# Side-chain swaps in a minibinder against a Chloroflexota tetratricopeptide repeat protein

Target: MLRRKVSPPTGPQLRTSNGITLSISDRYLERGLHLYQQKKFAEALADLDEAIRNAPIFAELYVTRAAILYELERDDEATEDAEYALRLDPRQWIGHYVLGMIAIRRENFPQAVEYFSQAQRYAPTRPEIFFSRAIAFHQQDEMTLAYYDMDSALQVMKSDDKRRKDATKFVTQVKPAKKKK

Starting binder: MRRRRSRSSSSSIEKLIAEIPDFLRDPILEFWIRILEEEAKRAADSDDDSASASARRRIRSFAALLRRRERRR

Here is the predicted structure of the unmutated complex.
Amino acid sequence: MLRRKVSPPTGPQLRTSNGITLSISDRYLERGLHLYQQKKFAEALADLDEAIRNAPIFAELYVTRAAILYELERDDEATEDAEYALRLDPRQWIGHYVLGMIAIRRENFPQAVEYFSQAQRYAPTRPEIFFSRAIAFHQQDEMTLAYYDMDSALQVMKSDDKRRKDATKFVTQVKPAKKKK
Amino acid sequence: MRRRRSRSSSSSIEKLIAEIPDFLRDPILEFWIRILEEEAKRAADSDDDSASASARRRIRSFAALLRRRERRR
């Protein structure tokens, strides 16, 4: 079959960020998200495959599958899904963020910074983006830029974010002082 | 010196990199929780048939399940 048969949605529907409607009675999506939360990534992937077959044009499903594939270290497939999600909705910051995370794993830190900067355009106050870009800057020995990004992450983090301790330590160690380090 | 292996201060960078997958999982789940909560609210405001009510309860129960896991982080 050259393309999947599309049926009308049945039951309650979700409105996605690009305005496309998704039926939430899809048990594969529900179980897949629960398995993902439990870090059962291979089982979550199988359910996300079925959810995408039922709704192949929702960018949100593809970034979710890309995240699962990233956790499974299947980075080429994660890249394909993140890129397809961005073709469906270029404003989906998580797609850009996944590509940046893959770039970190490939140790392409300049590319990671570019992807995280694109994610920031569409989600300007997400601490995850600042935090991850600071790491990419640090790995390039760009200590001043790493400092400012991690400080920005601290400014937008919730007060109970467990990663504040590590972020604060990072800022103290890379603070742009007279000796630079 | 190997930058990947890092000296003692750079071992904290390896810890931060290992945390990045959690950075991805949290916003994904938060995103779906928000969509589910908004749909449950919209359905409660606009429709009263029993099938819709059952679906709204399922939506709210699932969002609550995902949110409870979020609190443990």

The site is a mostly helical surface of the target, with hydrophobic residues such as A67, I94, Y97, M101 and I135 set among charged ones. The 73-residue binder lays its first helix along it, while its second helix sits by target L33, H34 and Q37. All structures and effects here come from a structural model, so they are plausible predictions that no experiment has checked.

Each trial makes swaps in the parent sequence, meaning the best binder so far, and is compared with it.

## Along the first helix

Trial 1 is E19->L + I28->V. Binder E19 sits near the like-charged target D166, and I28 nestles against target Y36, T64, A67 and I94. The predicted effect is strongly negative, with no reliable pose. Valine may underfill the pocket, though either swap could be responsible.

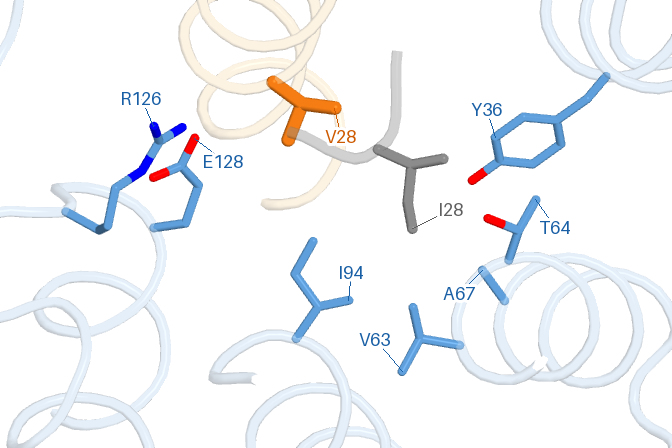
I28->V overlaid on the parent pose near target Y36, T64, A67 and I94, with the old side chain gray, the new one orange and target residues blue. These views use one predicted model apiece and draw its polar contacts as dashes; the text goes by what most predictions agree on, which may be fewer bonds.

Trial 2 tries F23->Y + L66->E. Binder F23 rests on target E128, F131 and R163, while L66 touches target L33 and makes a backbone hydrogen bond to Q37. Predicted affinity is about the same, so the parent stays. Y23 keeps the packing and adds hydrogen bonds to target D161 and R163, but E66 has no lasting contact. Gain and loss may cancel.

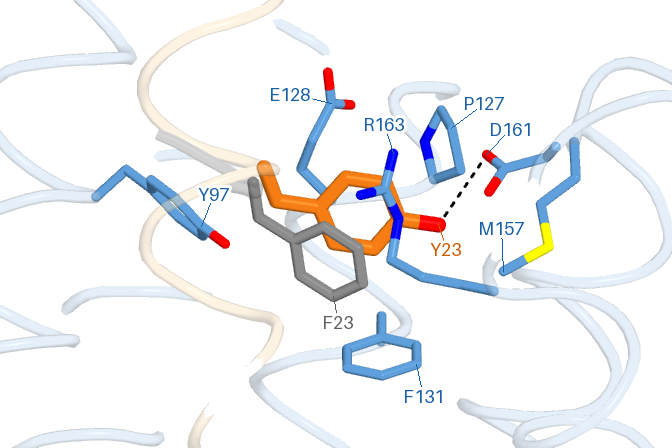
F23->Y beside target E128, F131, D161 and R163.

Trial 3 is S12->T + I20->M. Binder S12 grazes target Q173, and I20 lies on target M101 and I135. The pair is predicted to stabilize the complex and is carried forward. T12 hydrogen-bonds to target Q173, and M20 extends its packing to target I104 and S132. Flexible methionine may fill this patch better, though the credit cannot be divided.

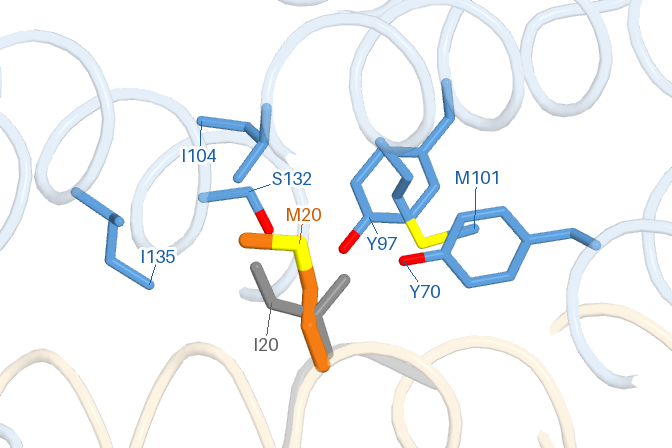
I20->M among target M101, I104, S132 and I135.

Trial 4, R5->F + S8->R, changes binder residues that only brush target Q139 and Q173, respectively. The predicted effect is neutral, and neither is kept. F5 finds no steady partner and R8 just skims target H138, D141 and M143, so both probably lie too far out to matter.

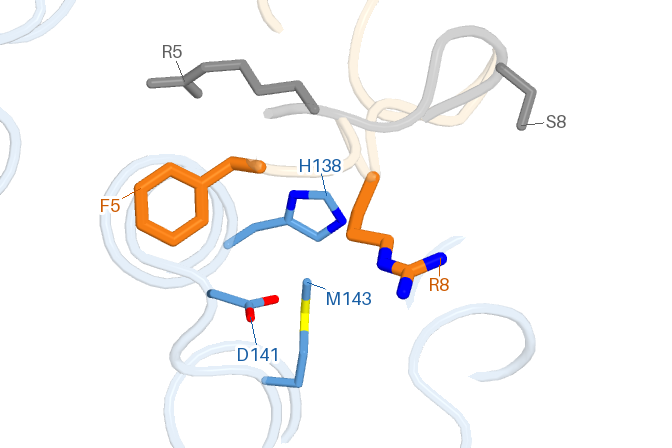
R5->F + S8->R, with the old binder overlaid on the new pose, near target H138, D141 and M143.

## Around target E60 and R126

Trial 5 combines R5->F + I13->M + F31->Q. Binder R5 grazes target Q139, I13 contacts target I135, H138, Q139 and F170, and F31 covers target E60, V63, Q92 and I94. Predicted affinity is higher, and all three enter the parent sequence. F5 again has no steady contact, M13 retains target I135, H138 and F170, and Q31 retains target E60 and I94. Glutamine may suit the acidic neighbor better than a ring does, but the contacts give no clear explanation.

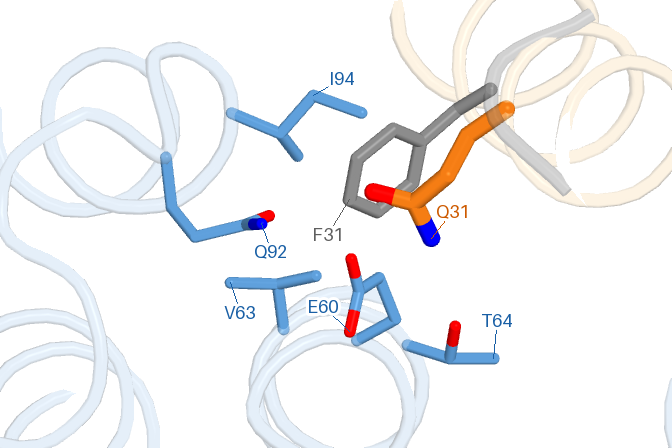
F31->Q near target E60, Q92 and I94.

Trial 6 is W32->R alone. The tryptophan lies against target L29, L33, F58, E60 and L61 and hydrogen-bonds to T64. The variant is expected to be a stronger binder and becomes the parent. R32 forms salt bridges with target D26, E30 and E60 while still packing on L29 and L33. Arginine probably fits because its aliphatic stem covers the leucines and its charged tip meets the surrounding acids.

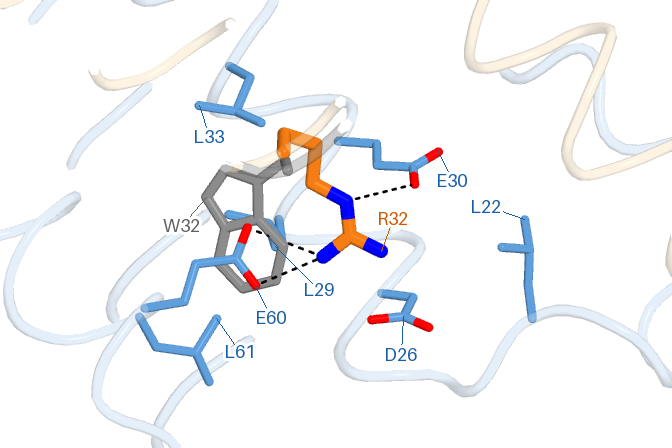
W32->R among target D26, L29, E30, L33 and E60.

In trial 7 the swaps are L16->V + E30->Y. Binder L16 packs against target F131, D166 and F170, and binder E30 pairs with target R126. Predicted affinity is much lower, and the model cannot place the binder confidently. Tyrosine cannot form the salt bridge, and valine is shorter and less helix-friendly than leucine, so either could contribute.

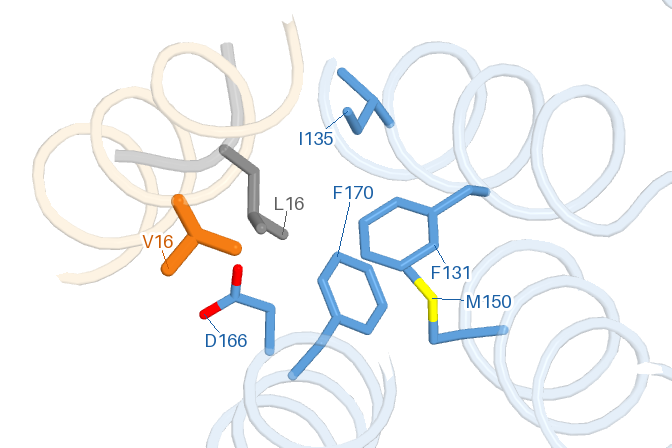
L16->V overlaid on the parent pose near target F131, D166 and F170.

Trial 8 makes R2->L + L29->H + E30->Q. Binder R2 grazes target E107, binder L29 leans on target Q37, and binder E30 has its bridge to target R126. Together they are predicted to destabilize the complex severely. L2 makes no steady contact, H29 keeps target Q37 and hydrogen-bonds to the target L33 backbone, and Q30 holds target R126 by a hydrogen bond only. Lost charge at binder position 30 would explain both this trial and the previous one, though neither isolates it.

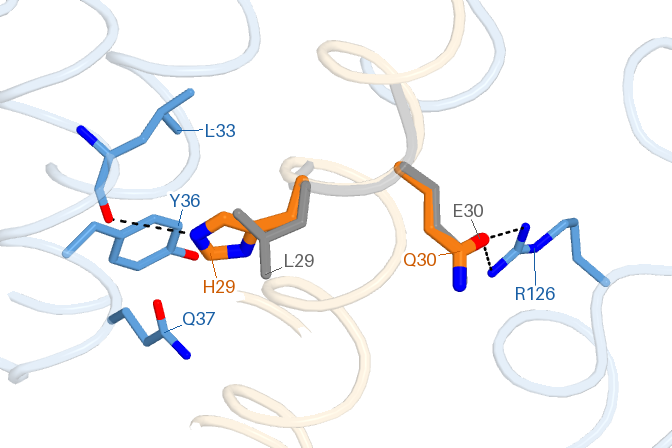
L29->H + E30->Q with target L33, Q37 and R126.

## The second helix and the rim

Trial 9 is R58->E + L65->A + E70->D. Binder R58 packs against target L22 and bridges to target E30, L65 rests on target H34, and E70 grazes target K162. This is expected to be a weaker binder. E58 now faces the like charge of target E30, A65 touches target Q37 instead of H34, and D70 has no steady partner. Repulsion is a plausible cause, alongside the smaller side chain at 65.

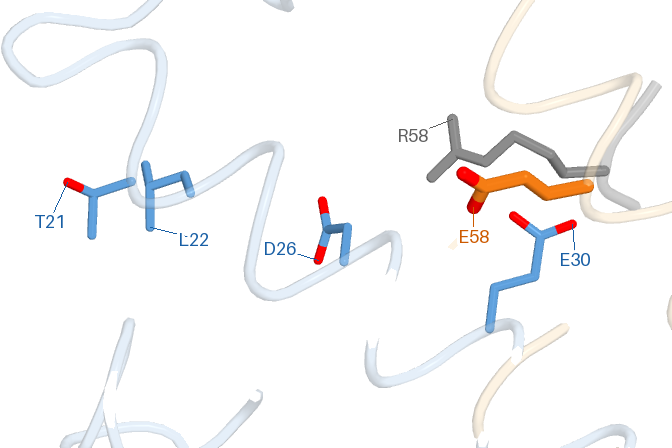
R58->E near target L22, D26 and E30.

Trial 10, K15->R, replaces a lysine in light contact with target D166. Predicted affinity hardly moves, and lysine stays. R15 gains a salt bridge to target D166 but also approaches the positive target K169, which may offset it.

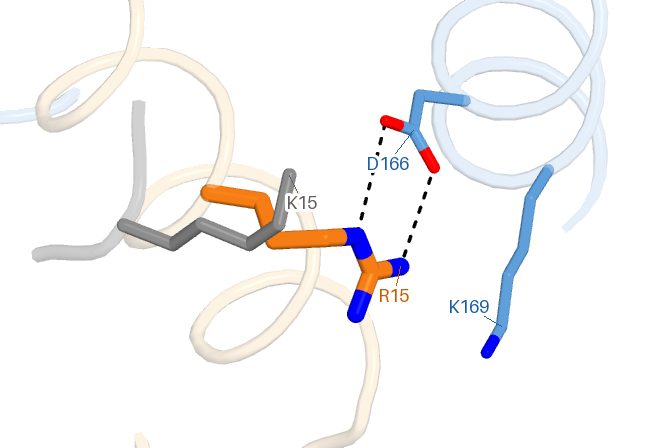
K15->R beside target D166 and K169.

Trial 11 brings F5->M + L36->F + L65->I. Binder F5 and L36 just brush target D141 and E30, respectively, and L65 lies on target H34. The predicted effect is strongly negative. M5 has no steady contact, F36 presses on target E30, and I65 touches target H34 and Q37. Binder R32 loses its bridge to target E30, so the new ring may be crowding that charge network, though the other swaps cannot be excluded.

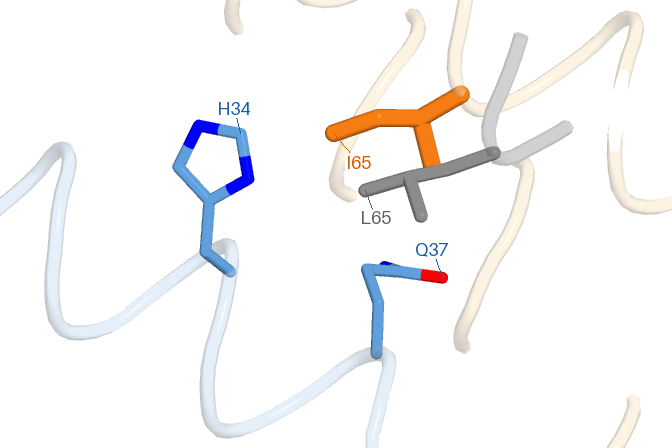
L65->I against target H34 and Q37.

Trial 12 is R71->D, at a binder residue that skims target K162. The complex is predicted to be about as stable, and the parent is retained. D71 also only skims that lysine, probably too loosely for its charge to count.

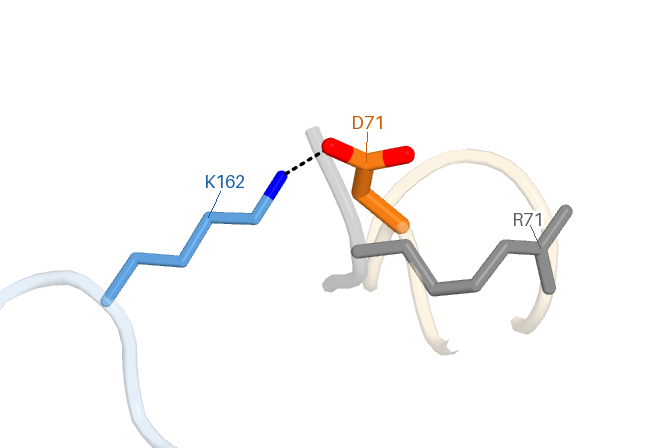
R71->D near target K162.

## The central hydrophobic surface

Trial 13 pairs S9->Q + P21->G. Binder S9 lightly touches target H138 and Q173, and P21 sits on target Y70. No real change in affinity is predicted, so neither is adopted. Q9 grazes target H138, and G21 barely reaches target Y36, Y70 and E71. Proline's packing appears dispensable here.

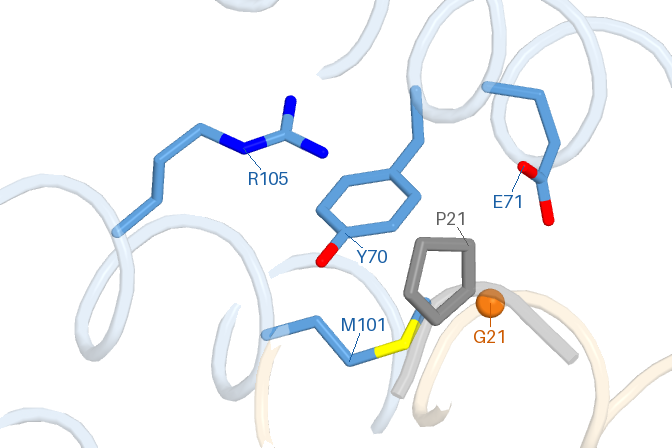
P21->G near target Y70 and E71.

Trial 14 is D26->F + I28->F. Binder D26 has no steady partner, while I28 occupies the pocket of target Y36, T64, A67 and I94. Predicted affinity is lower. F26 finds no partner either. F28 additionally reaches target L33 and V63, but binder L24 loses target A67 and V98. The ring may displace its neighbor. Together with trial 1, this suggests an isoleucine-sized pocket, although both trials include a second swap.

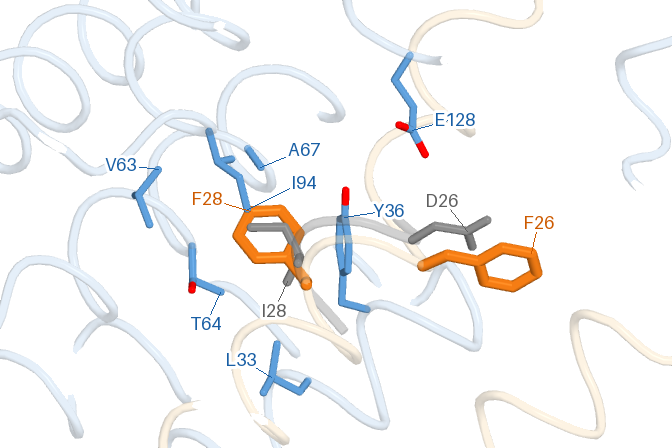
D26->F + I28->F with target L33, Y36, V63, T64, A67 and I94.

Trial 15 tests F5->E + P21->S. Binder F5 grazes target D141, and P21 rests on target Y70. The predicted effect is negligible, leaving the parent in place. E5 has no lasting contact, while S21 keeps target Y70 and hydrogen-bonds to E71. Position 21 again seems to accept a small replacement.

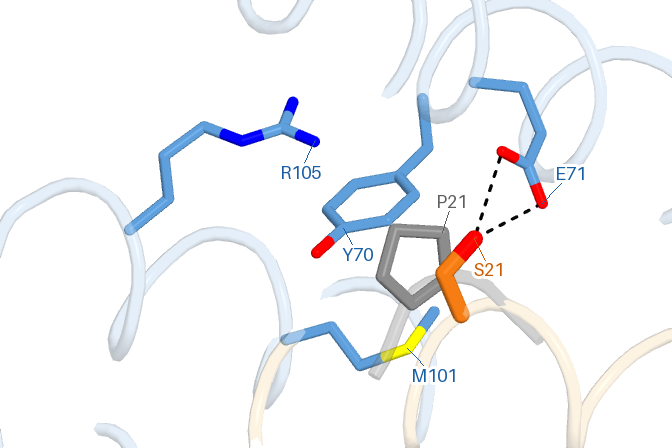
P21->S beside target Y70 and E71.

Trial 16 is R2->F + L24->G + P27->E. Binder R2 brushes target E107, L24 sits among target A67, Y70, Y97, V98 and M101, and P27 lies on target W93 and I94. A far weaker binder is expected, and no dependable pose emerges. Glycine would empty a hydrophobic pocket, and glutamate would put charge against nonpolar residues. Either could be costly.

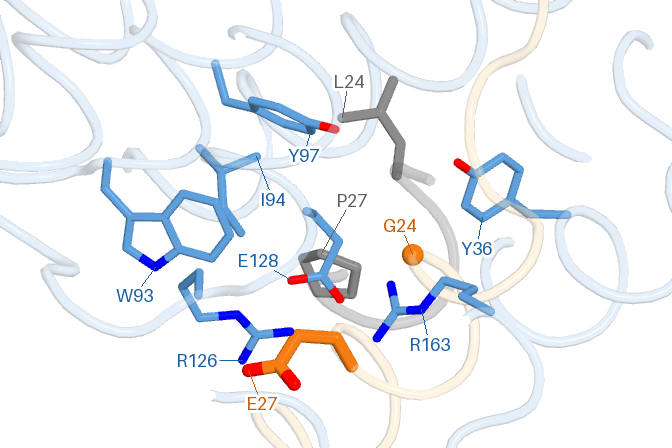
L24->G + P27->E overlaid on the parent pose near target W93, I94 and Y97.

Trial 17 makes L24->Y + S54->A + E70->L. Binder L24 fills that same pocket, S54 has no steady contact, and E70 grazes target K162. These swaps are predicted to destabilize the complex greatly. The pose shifts, and Y24 keeps target A67, Y97 and M101 but loses Y70 and V98. A54 remains without a partner, and L70 brushes target Q37. Since only position 24 is deep in the interface, an oversized tyrosine is the likeliest cause.

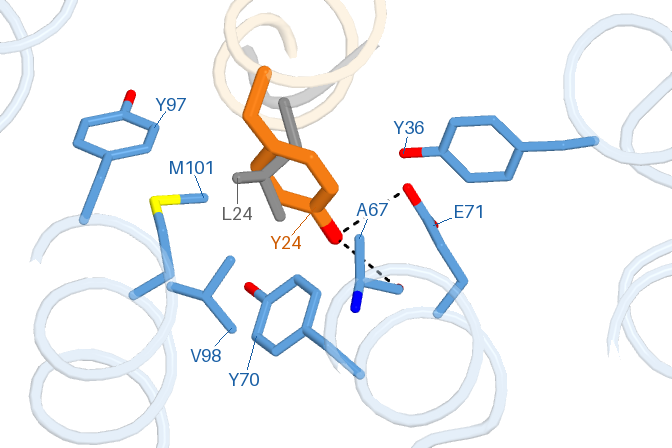
L24->Y among target A67, Y70, Y97, V98 and M101.

Trial 18 is I17->K + P27->A. Binder I17 touches target I135, and P27 lies on target W93 and I94. The predicted effect is positive, and both swaps are kept. K17 and A27 preserve those contacts, while binder M13 gains target A134 and M150. Alanine may allow a more regular helix while staying small and nonpolar, but its share is not isolated.

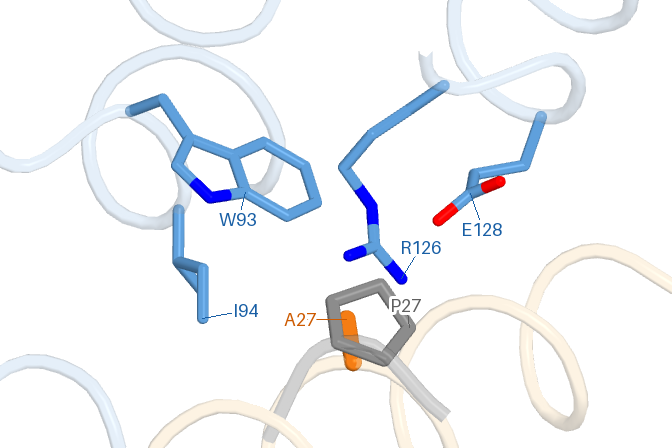
P27->A against target W93 and I94.

## The whole interface

The best design comes from trial 18 and carries R5->F + S12->T + I13->M + I17->K + I20->M + P27->A + F31->Q + W32->R. Its interface is modelled with confidence, and its predicted affinity is much higher than the starting binder's.

Final binder: MRRRFSRSSSSTMEKLKAEMPDFLRDAILEQRIRILEEEAKRAADSDDDSASASARRRIRSFAALLRRRERRR

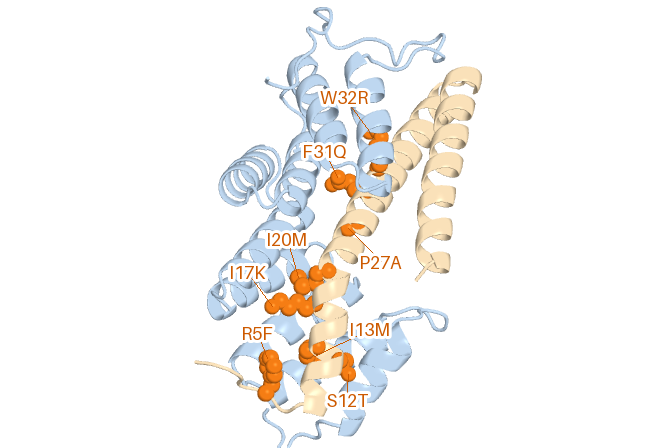
The final complex, with the target pale blue, the binder pale orange and side chains that differ from the start as orange spheres.

The predictions favor a first helix with closely fitted hydrophobic side chains. Binder L24 sits by target Y97, V98 and M101, and binder I28 by target Y36, A67 and I94. Variants with smaller or larger residues at either position have lower predicted affinity, always alongside other swaps. Methionines at binder 13 and 20 flank target I135, an aromatic at 23 covers target F131, and a small nonpolar residue at 27 suits target W93 and I94. Leucine remains the safer choice at binder 16 and 65.

Around that core, the predictions favor complementary charge. Binder R32 against target D26, E30 and E60 has the clearest support, since it is tested alone. Binder R58 also pairs with target E30, binder E30 pairs with target R126, and polar Q31 sits by target E60 and Q92.

Binder positions 5, 15, 21 and 71 appear more forgiving. The changes to avoid, on these predictions, are resizing 24 or 28, removing the acid at 30, and placing an acid at 58 or a bulky ring at 36, beside the target's acidic patch.